The target is a plasmid stabilization system protein from Cytophagales, and the binder is a helical miniprotein of 81 residues. The site on the target spans helices and neighboring strand residues, mixing nonpolar side chains with acidic and other polar ones. All structures and binding outcomes here are computed estimates, and none has been measured.

Target sequence: MQYHFEVKEEAADEISDAFTWYEGQKEGLGVEFVNLLEGYFNRITENPLLYPIGSGEERVAVLKRFPYKVVYGIEKETIVVYAVFHTSRNPEDLER

Starting binder sequence: MIREIIEEWLKRLERVSGGSAQILIAFLKTELKKPEGEDVARRIRNLRAMLKHFKKKNPDLSSDFDELEEKLEELYRRLKR

The two are predicted to dock like this:
Amino acid sequence: MQYHFEVKEEAADEISDAFTWYEGQKEGLGVEFVNLLEGYFNRITENPLLYPIGSGEERVAVLKRFPYKVVYGIEKETIVVYAVFHTSRNPEDLER
Amino acid sequence: MIREIIEEWLKRLERVSGGSAQILIAFLKTELKKPEGEDVARRIRNLRAMLKHFKKKNPDLSSDFDELEEKLEELYRRLKR
């Protein structure tokens, strides 16, 4: 169970944007977000198949307490995080 | 100045494994892409917060980052003048 771990540039940008936004709302809130996200990354590393497939071969972990998802997949011996994005609450997005 | 601190931090992180380190690496790589003079005060505050968090989560490594933390504190003090 030794997987390499890669975060795609788009996902990295999304993590940084989320952190910055939460810190702007309340000092320390961005750190809480990152701390929770770290727990999800650790769980994925321990068991890459833990979270359900959302689309194709991509898996989705839905964060507690924060309206975000982690979209990831397994490419050979590498866990690849494709996105960390805000959960859609827009009915128009759901209709698509 | 910020760039040099980020580059040093990333270099030291090459020896740190685990999924949690990857979030910090991702954050720092994004910060490295930003223009040096853009939003400097906010960026320094965010870097300080992230380093404090990292040291708390990695107490065995904490002293290894004391010099880096001091550099961030000096930059922060200079901005308040």
């Amino acid at each position: 169970m030794q997987y390499h771990f890669e975060v795609k540039e788009e996902a990295a940008d999304e993590i940084s944007d989320a952190f910055t936004w939460y810190e702007g709302q309340k000092e320390g809130l961005g750190v809480e977000f990152v701390n929770l996200l770290e727990g999800y990354f650790n769980r994925i590393t321990e068991n890459p198949l833990l979270y359900p497939i959302g689309s194709g071969e991509e898996r989705v972990a839905v964060l507690k307490r924060f309206p975000y998802k982690v979209v990831y997949g397994i490419e050979k011996e590498t866990i690849v995080v494709y996105a960390v994005f805000h959960t859609s609450r827009n009915p128009e997005d759901l209709e698509r | 100045m910020i760039r040099e601190i980020i580059e040093e931090w990333l270099k030291r992180l090459e020896r740190v494994s685990g999924g949690s380190a990857q979030i910090l690496i991702a954050f720092l790589k994004t910060e490295l892409k930003k223009p040096e003079g853009e939003d400097v005060a906010r960026r320094i505050r965010n870097l300080r917060a992230m380093l404090k968090h990292f040291k708390k989560k990695n107490p065995d490594l904490s002293s290894d980052f004391d010099e880096l933390e001091e550099k961030l504190e000096e930059l922060y003090r200079r901005l308040k003048r």

The binder faces the target with its second and third helices. Every mutation is in the binder, and each design is made from and compared with the parent sequence, meaning the best one so far.

Problem: Binder Phe27 rests on target Ser16 and Phe19, and Lys33 forms salt bridges with target Glu9 and Asp13. Evaluate the effect of Phe27→Lys/Lys33→Met on predicted affinity.

Solution: Predicted affinity decreases sharply. The model cannot place this binder reliably, so its contacts are unknown. Putting a charge against an aromatic ring and removing one beside the target's acids could each be costly.

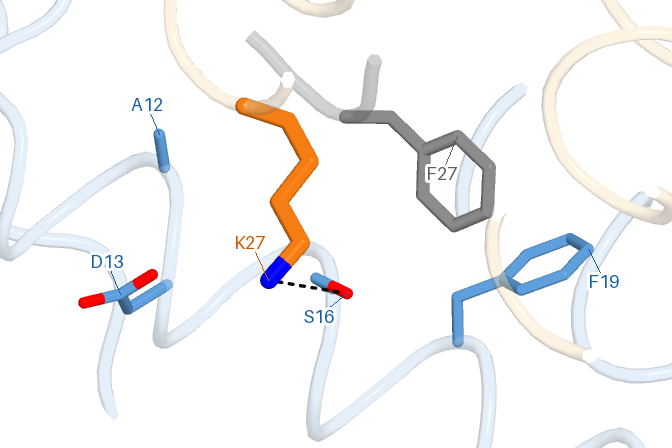
Phe27→Lys near target Ala12, Asp13, Ser16 and Phe19, with the old side chain gray, the new one orange and target residues blue. Throughout, dashed lines are the polar contacts of just the one model drawn; the text counts only contacts that most of the models share.

Problem: Ala26 sits against target Val7 and Ala12. On the third helix, Asn46 touches target Phe19, and Ala49 grazes target Phe19 and Val31. Is Ala26→Val/Asn46→Arg/Ala49→Phe predicted to bind better than the parent sequence, worse, or the same?

Solution: Much worse. Val26 additionally reaches target Ile15, Arg46 stays on target Phe19, and Phe49 finds no lasting partner. Binder Thr30 loses its hydrogen bonds to target Ala12 and Asp13, suggesting that added bulk shifts the second helix.

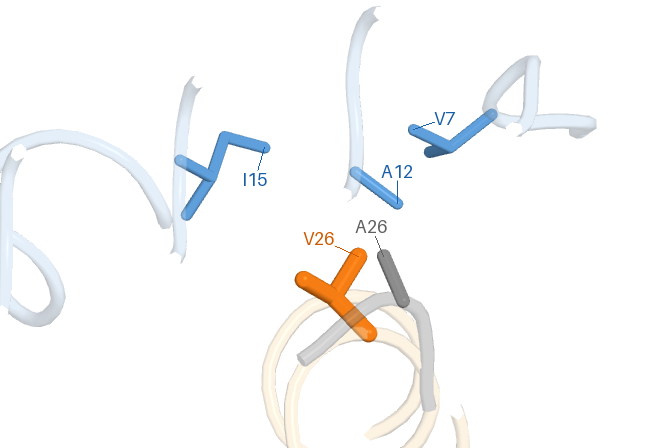
Ala26→Val with target Val7, Ala12 and Ile15.

Problem: Gln22 lies on target Phe5, while Glu31 and Arg42 only brush target Ser16 and Thr20, respectively. True or false: Gln22→Met/Glu31→Lys/Arg42→Met would cost the binder some predicted binding.

Solution: True, binding is lost in the prediction. Met22 adds target Phe41, Lys31 hydrogen-bonds to target Ser16, and binder Arg45 pairs with target Glu23. However, Met42 leaves the interface and binder Thr30 loses its bond to the backbone of target Asp13. These mixed changes offer no clear explanation.

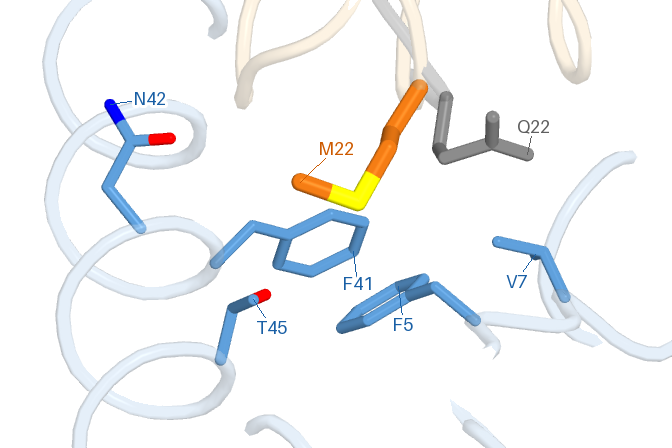
Gln22→Met with target Phe5, Val7 and Phe41.

Problem: Ser20 touches target Glu38, Ala26 meets target Val7 and Ala12, and Met50 covers target Phe19 and Val34. Could Ser20→Asp/Ala26→Asn/Met50→Asn give a tighter modelled hold?

Solution: No, a far looser one, with no dependable binding arrangement. Asparagine at positions 26 and 50 would face nonpolar surfaces with few partners for its amide, a plausible reason for the loss.

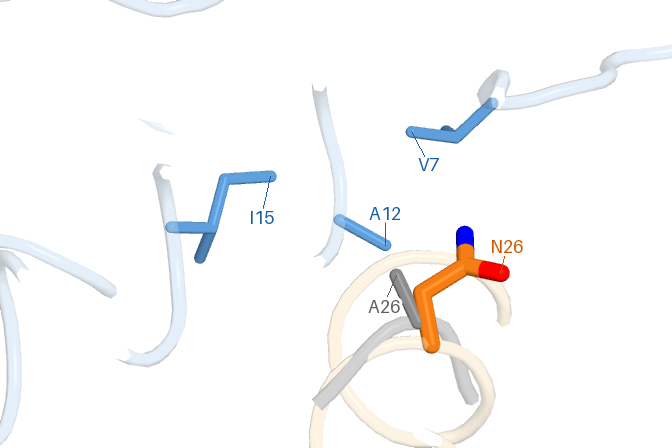
Ala26→Asn with target Val7, Ala12 and Ile15.

Problem: Arg42 skims target Thr20, while Lys57 hydrogen-bonds to target Asn35 and forms a salt bridge with target Glu38. How does Arg42→His/Lys57→Tyr change predicted affinity?

Solution: It probably lowers it greatly. His42 has no steady partner, and Tyr57 only grazes target Asn35. Lys57 had the more substantial interactions, so replacing its charge with a neutral ring is the likelier cause.

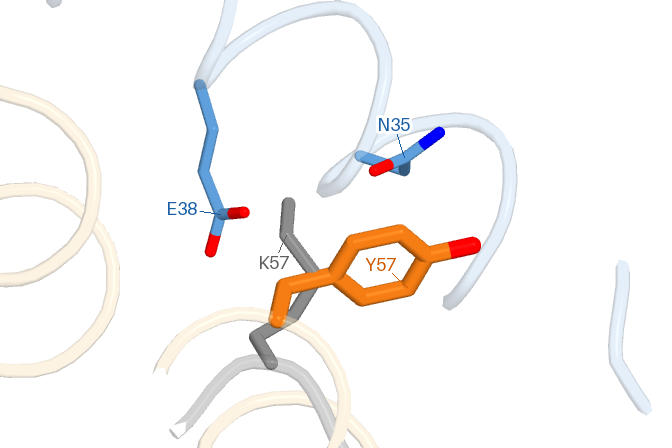
Lys57→Tyr with target Asn35 and Glu38.

Problem: Along the second helix, Ser20 meets target Glu38, Gln22 meets target Phe5, and Ala26 meets target Val7 and Ala12. Would one anticipate Ser20→Thr/Gln22→Glu/Ala26→Met to bind less well than the parent sequence?

Solution: Yes, much weaker binding is predicted. Glu22 and Met26 keep the old partners, but Thr20 makes only glancing contact. Binder Thr30 again loses its hydrogen bonds, consistent with a larger residue at 26 disturbing the next helical turn.

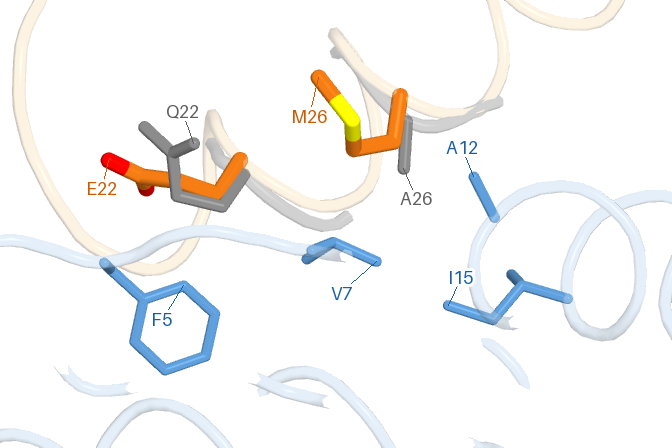
Ala26→Met and Gln22→Glu with target Phe5, Val7, Ala12 and Ile15.

Problem: Lys33 pairs with target Glu9 and Asp13, Arg42 lightly touches target Thr20, and Met50 lies across target Phe19 and Val34. Evaluate the effect of Lys33→Arg/Arg42→Lys/Met50→Leu on computed affinity.

Solution: There is no discernible effect, and the parent sequence stays. All three replacements keep their contacts, presumably because positive charges remain positive and leucine offers a nonpolar surface much like methionine's.

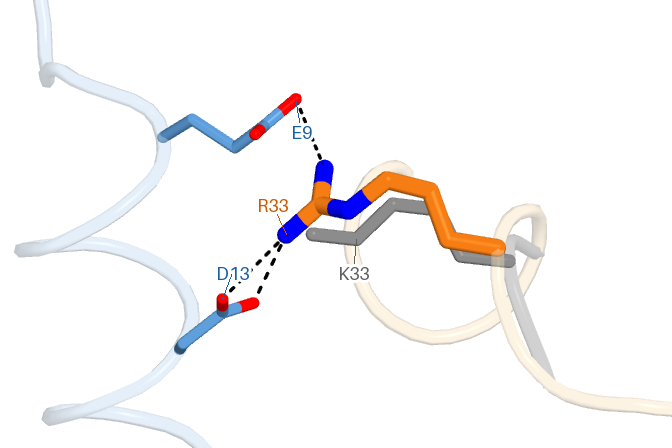
Lys33→Arg with target Glu9 and Asp13.

Problem: Phe27 contacts target Ser16 and Phe19, Lys33 bridges target Glu9 and Asp13, and Arg42 borders target Thr20. Is Phe27→Met/Lys33→Leu/Arg42→Glu modelled as a better, worse or equal binder?

Solution: Worse. Met27 keeps target Phe19 but exchanges target Ser16 for Ile15 and Val34, while Glu42 remains marginal. Leu33 cannot form salt bridges, and binder Thr30 trades its original hydrogen bonds for one to target Ser16. Weaker attachment around target Asp13 probably contributes.

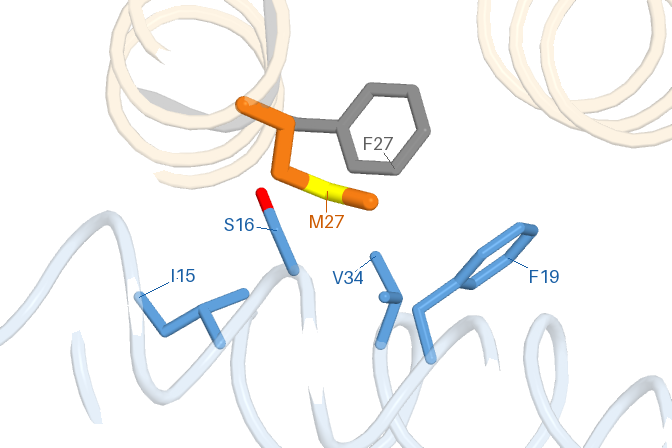
Phe27→Met with target Ile15, Ser16, Phe19 and Val34.

Problem: Ala26 nestles against target Val7 and Ala12. Thr30 hydrogen-bonds to the backbone of target Ala12 and to both the backbone and side chain of target Asp13. True or false: Ala26→Arg/Thr30→Tyr would cost some predicted binding.

Solution: True, the prediction shows a loss. Arg26 bonds to the backbone of target Val7 and Tyr30 to target Asp17, but the original bonds from position 30 vanish. The new ones apparently do not compensate for putting long side chains where the helix lies close to the target.

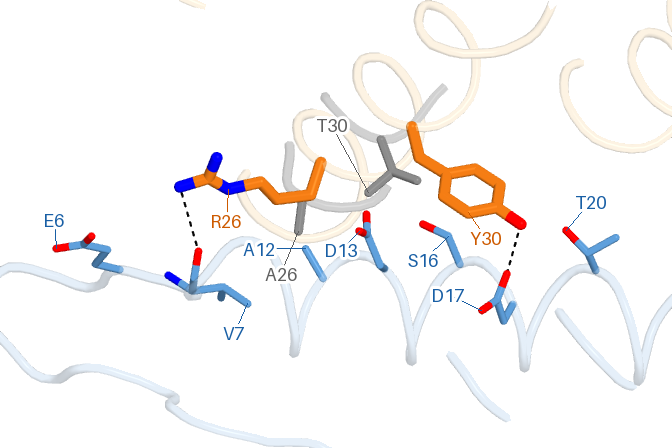
Thr30→Tyr and Ala26→Arg with target Val7, Ala12, Asp13, Ser16 and Asp17.

Problem: Phe27 and Met50 share target Phe19, and also touch target Ser16 and Val34, respectively. Glu31 just reaches target Ser16. Could Phe27→Ile/Glu31→Asp/Met50→Arg tighten the predicted hold?

Solution: No, it becomes much looser. Ile27 moves to target Ile15 and Val34, Arg50 keeps only target Val34, and Asp31 loses touch. Binder Thr30 also stops bonding to target Asp13. Neither 27 nor 50 now covers target Phe19, which likely matters.

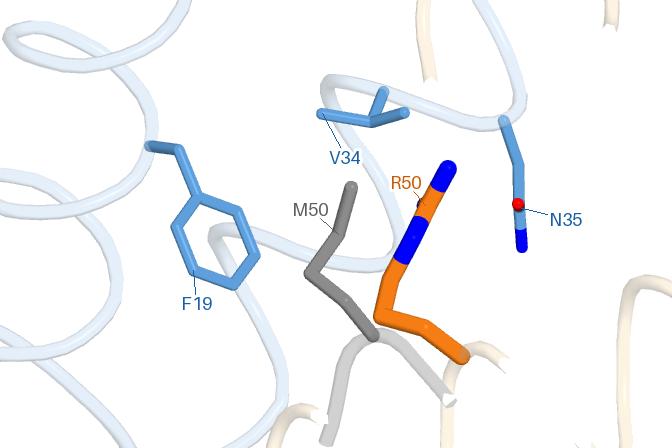
Met50→Arg with target Phe19, Val34 and Asn35.

Problem: Ser20 adjoins target Glu38, Gln22 rests on target Phe5, and Phe27 on target Ser16 and Phe19. How does Ser20→Asp/Gln22→Phe/Phe27→Tyr change modelled affinity?

Solution: It probably leaves it unchanged, so these mutations are not kept. Each new residue retains the old partners, with tyrosine preserving the aromatic ring at 27. Asp20 is tolerated here, which points toward the asparagines in the earlier design containing it.

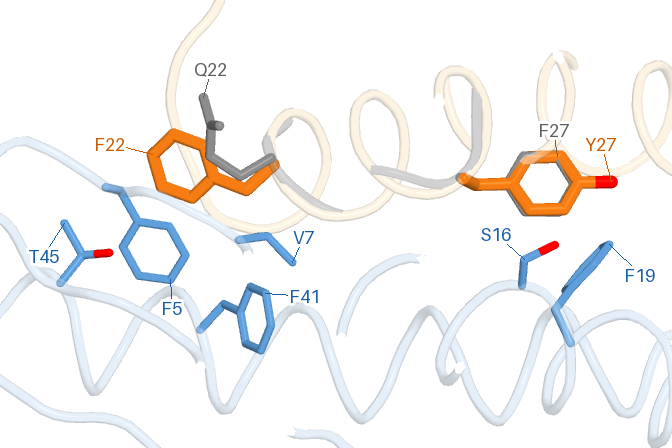
Gln22→Phe and Phe27→Tyr with target Phe5, Ser16, Phe19 and Phe41.

Problem: Ile23 sits among target Val34, Leu37, Glu38 and Phe41, while Phe65, on the fourth helix, has no regular target contact. Would one anticipate Ile23→Val/Phe65→Met to bind less well?

Solution: No, better binding is predicted, and this design becomes the parent sequence. Val23 keeps the same partners and Met65 stays off the interface, so the contacts do not explain the gain. Valine may seat more easily, or methionine may alter the binder's own packing.

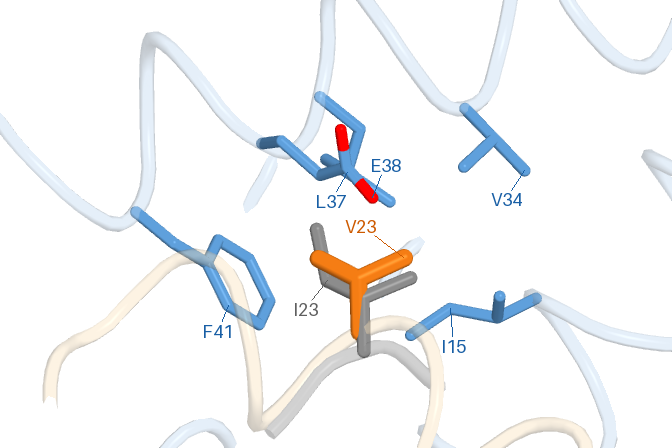
Ile23→Val with target Val34, Leu37, Glu38 and Phe41.

Problem: Val23 now occupies that largely nonpolar patch, one turn from Ala26 and its partners, target Val7 and Ala12. Evaluate the effect of Val23→Pro/Ala26→Asn on predicted affinity.

Solution: Predicted affinity decreases steeply, and no credible complex emerges. Proline lacks a backbone amide hydrogen and may distort the helix, while asparagine again brings a larger, polar group to position 26. Either could be responsible.

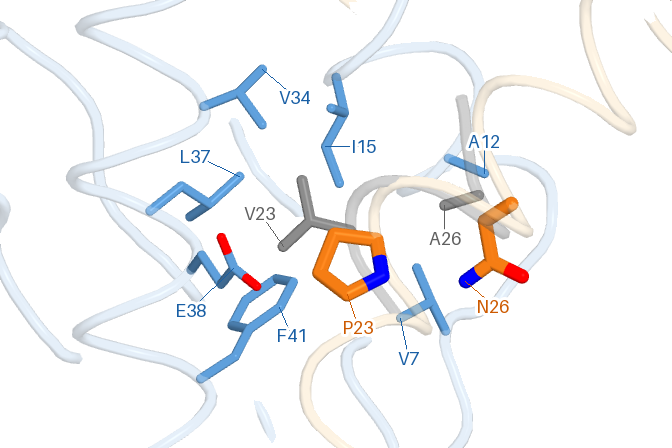
Val23→Pro and Ala26→Asn with target Val7, Ala12, Val34, Leu37 and Phe41.

Problem: His53 touches target Val31 and Asn35 and hydrogen-bonds to target Glu38. Lys57 bonds to target Asn35 and pairs with target Glu38. Is His53→Asp/Lys57→Arg predicted to bind better, worse, or the same?

Solution: Worse. Both new residues hydrogen-bond to target Asn35, but neither engages target Glu38. The backbone of binder Ala21 picks up that glutamate, apparently without making up the difference. Asp53 may also repel it.

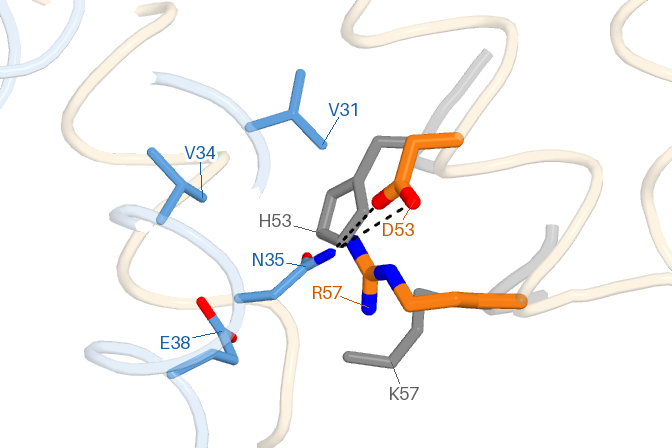
His53→Asp and Lys57→Arg with target Val31, Asn35 and Glu38.

Problem: Thr30 hydrogen-bonds to target Ala12 and Asp13, and Arg42 now rests on target Thr20. True or false: Thr30→Ser/Arg42→Gln would cost some computed binding.

Solution: False; predicted binding is retained, and the parent sequence is unchanged. Ser30 gives up the backbone bonds but touches target Ala12 and still bonds to target Asp13. Gln42 loses contact, while binder Lys34 gains a hydrogen bond to target Ser16. A small hydroxyl-bearing residue seems sufficient at 30.

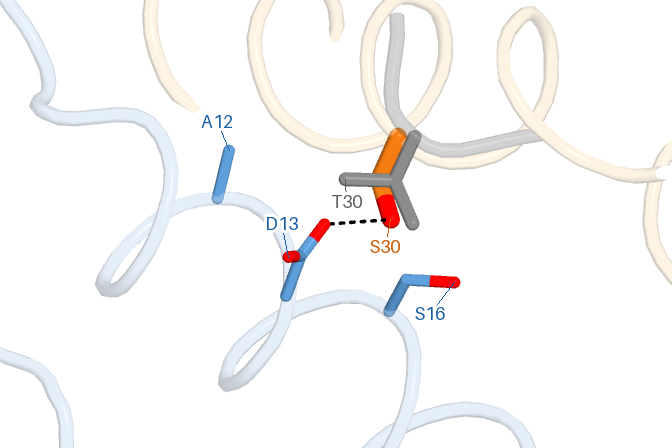
Thr30→Ser with target Ala12, Asp13 and Ser16.

Problem: On successive turns of the second helix, Phe27 meets target Ser16 and Phe19, Thr30 bonds to target Ala12 and Asp13, and Lys33 pairs with target Glu9 and Asp13. Could Phe27→Tyr/Thr30→Ser/Lys33→Arg give a tighter predicted hold?

Solution: Yes, a tighter hold, and all three mutations enter the parent sequence. Tyr27 keeps the ring's contacts, Ser30 bonds to target Asp13, and binder Lys34 reaches target Ser16. Arg33 retains the salt bridge to target Asp13 and now hydrogen-bonds to the backbone of target Glu9. Each mutation appeared earlier in a design with no clear effect, so the gain may depend on their combination or on the accompanying residues.

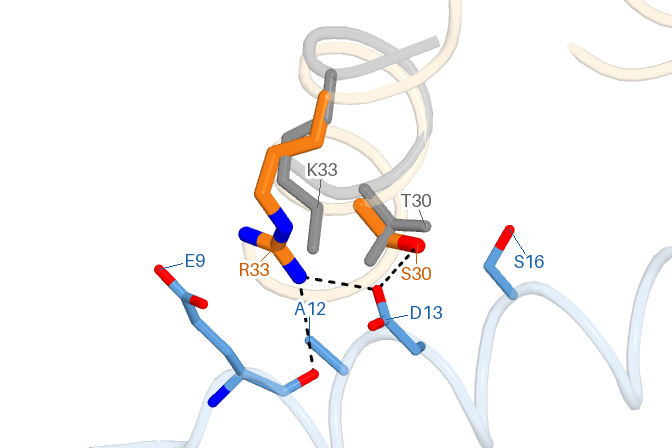
Thr30→Ser and Lys33→Arg with target Glu9, Ala12, Asp13 and Ser16.

Problem: Gln22 now touches target Phe5 and Phe41, Ala41 has no stable target contact, and Ala49 brushes target Phe19, Glu23 and Val31. How does Gln22→Ile/Ala41→Leu/Ala49→Val change predicted affinity?

Solution: It probably leaves it unchanged, and the design is set aside. Ile22 keeps both rings, Leu41 stays off the target, and Val49 settles on target Phe19. Binder Ser20 loses a backbone hydrogen bond to target Asn42, perhaps offsetting the extra packing.

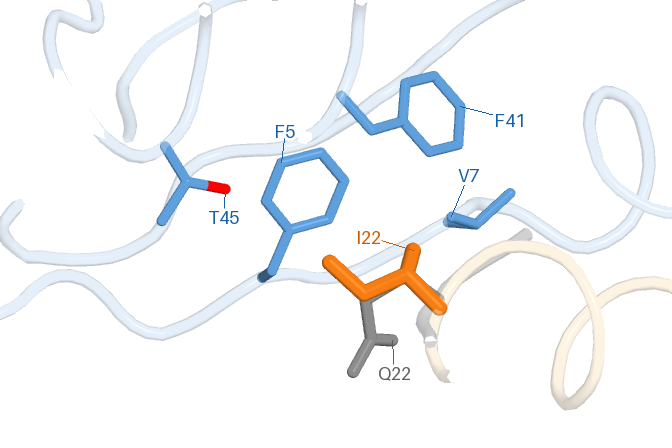
Gln22→Ile with target Phe5, Val7 and Phe41.

Problem: Tyr27 lies on target Ser16 and Phe19, Arg42 now hydrogen-bonds to target Thr20, and Lys57 engages target Asn35 and Glu38. Would one anticipate Tyr27→Phe/Arg42→Tyr/Lys57→Arg to bind less well?

Solution: Yes, the model anticipates weaker binding. Phe27 keeps the same partners, but Tyr42 loses target Thr20, and Arg57 again bonds to target Asn35 without the salt bridge to target Glu38. That recurring loss suggests charge alone is not enough at 57, although the other mutations may contribute.

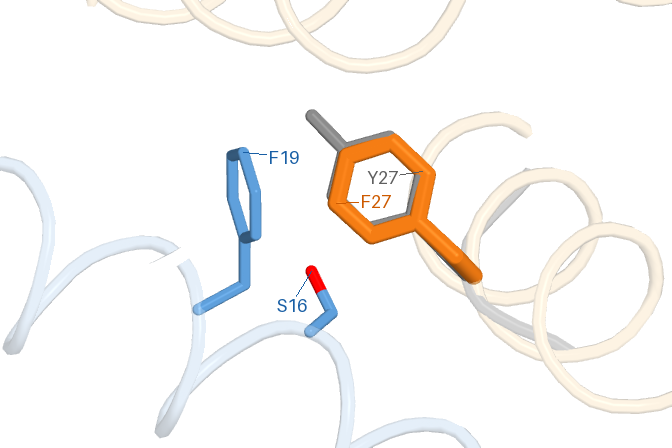
Tyr27→Phe with target Ser16 and Phe19.

Problem: Ile2 on the first helix and Leu68 on the fourth make no sustained contact with the target. Evaluate the effect of Ile2→Leu/Leu68→Ile on predicted affinity.

Solution: There is no discernible effect, and the parent sequence stands. Both replacements remain off the interface, and exchanging such similar side chains probably disturbs the fold little.

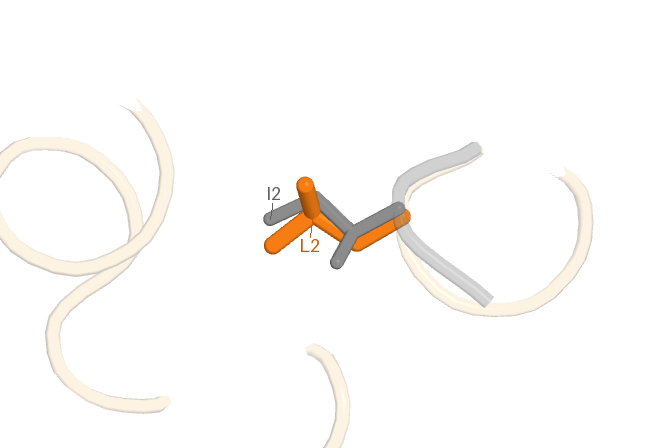
Ile2→Leu, with no target residue close enough to be drawn.

The best design overall carries Ile23→Val/Phe27→Tyr/Thr30→Ser/Lys33→Arg/Phe65→Met. It is predicted to bind far better than the starting binder, with a confidently modelled interface.

Final binder sequence: MIREIIEEWLKRLERVSGGSAQVLIAYLKSELRKPEGEDVARRIRNLRAMLKHFKKKNPDLSSDMDELEEKLEELYRRLKR

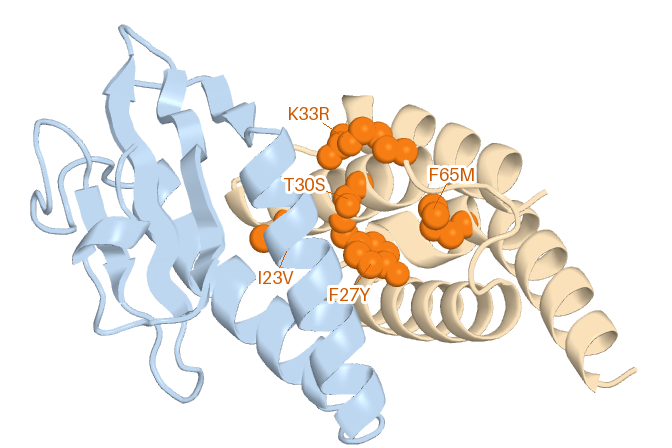
The final complex, with the target pale blue, the binder pale orange and side chains that differ from the start as orange spheres.

Because the mutations came in groups, preferences at single positions are inferences. On the binder's second helix, the predictions favor a compact nonpolar residue such as Val23 against target Val34, Leu37 and Phe41, and alanine at 26 against target Val7 and Ala12. They favor an aromatic ring at 27 over target Phe19, serine or threonine at 30 for target Asp13, and a positive charge at 33 beside target Glu9 and Asp13. On the third helix, they favor methionine or leucine at 50 over target Phe19 and Val34, with His53 and Lys57 engaging target Asn35 and Glu38. Positions 20, 22 and 42 accept some variety.

The predictions argue against enlarging 26 or 30, putting proline at 23, losing the ring at 27 or the charge at 33, placing a polar or charged residue at 50, and giving up the bonds from 53 and 57 to target Glu38.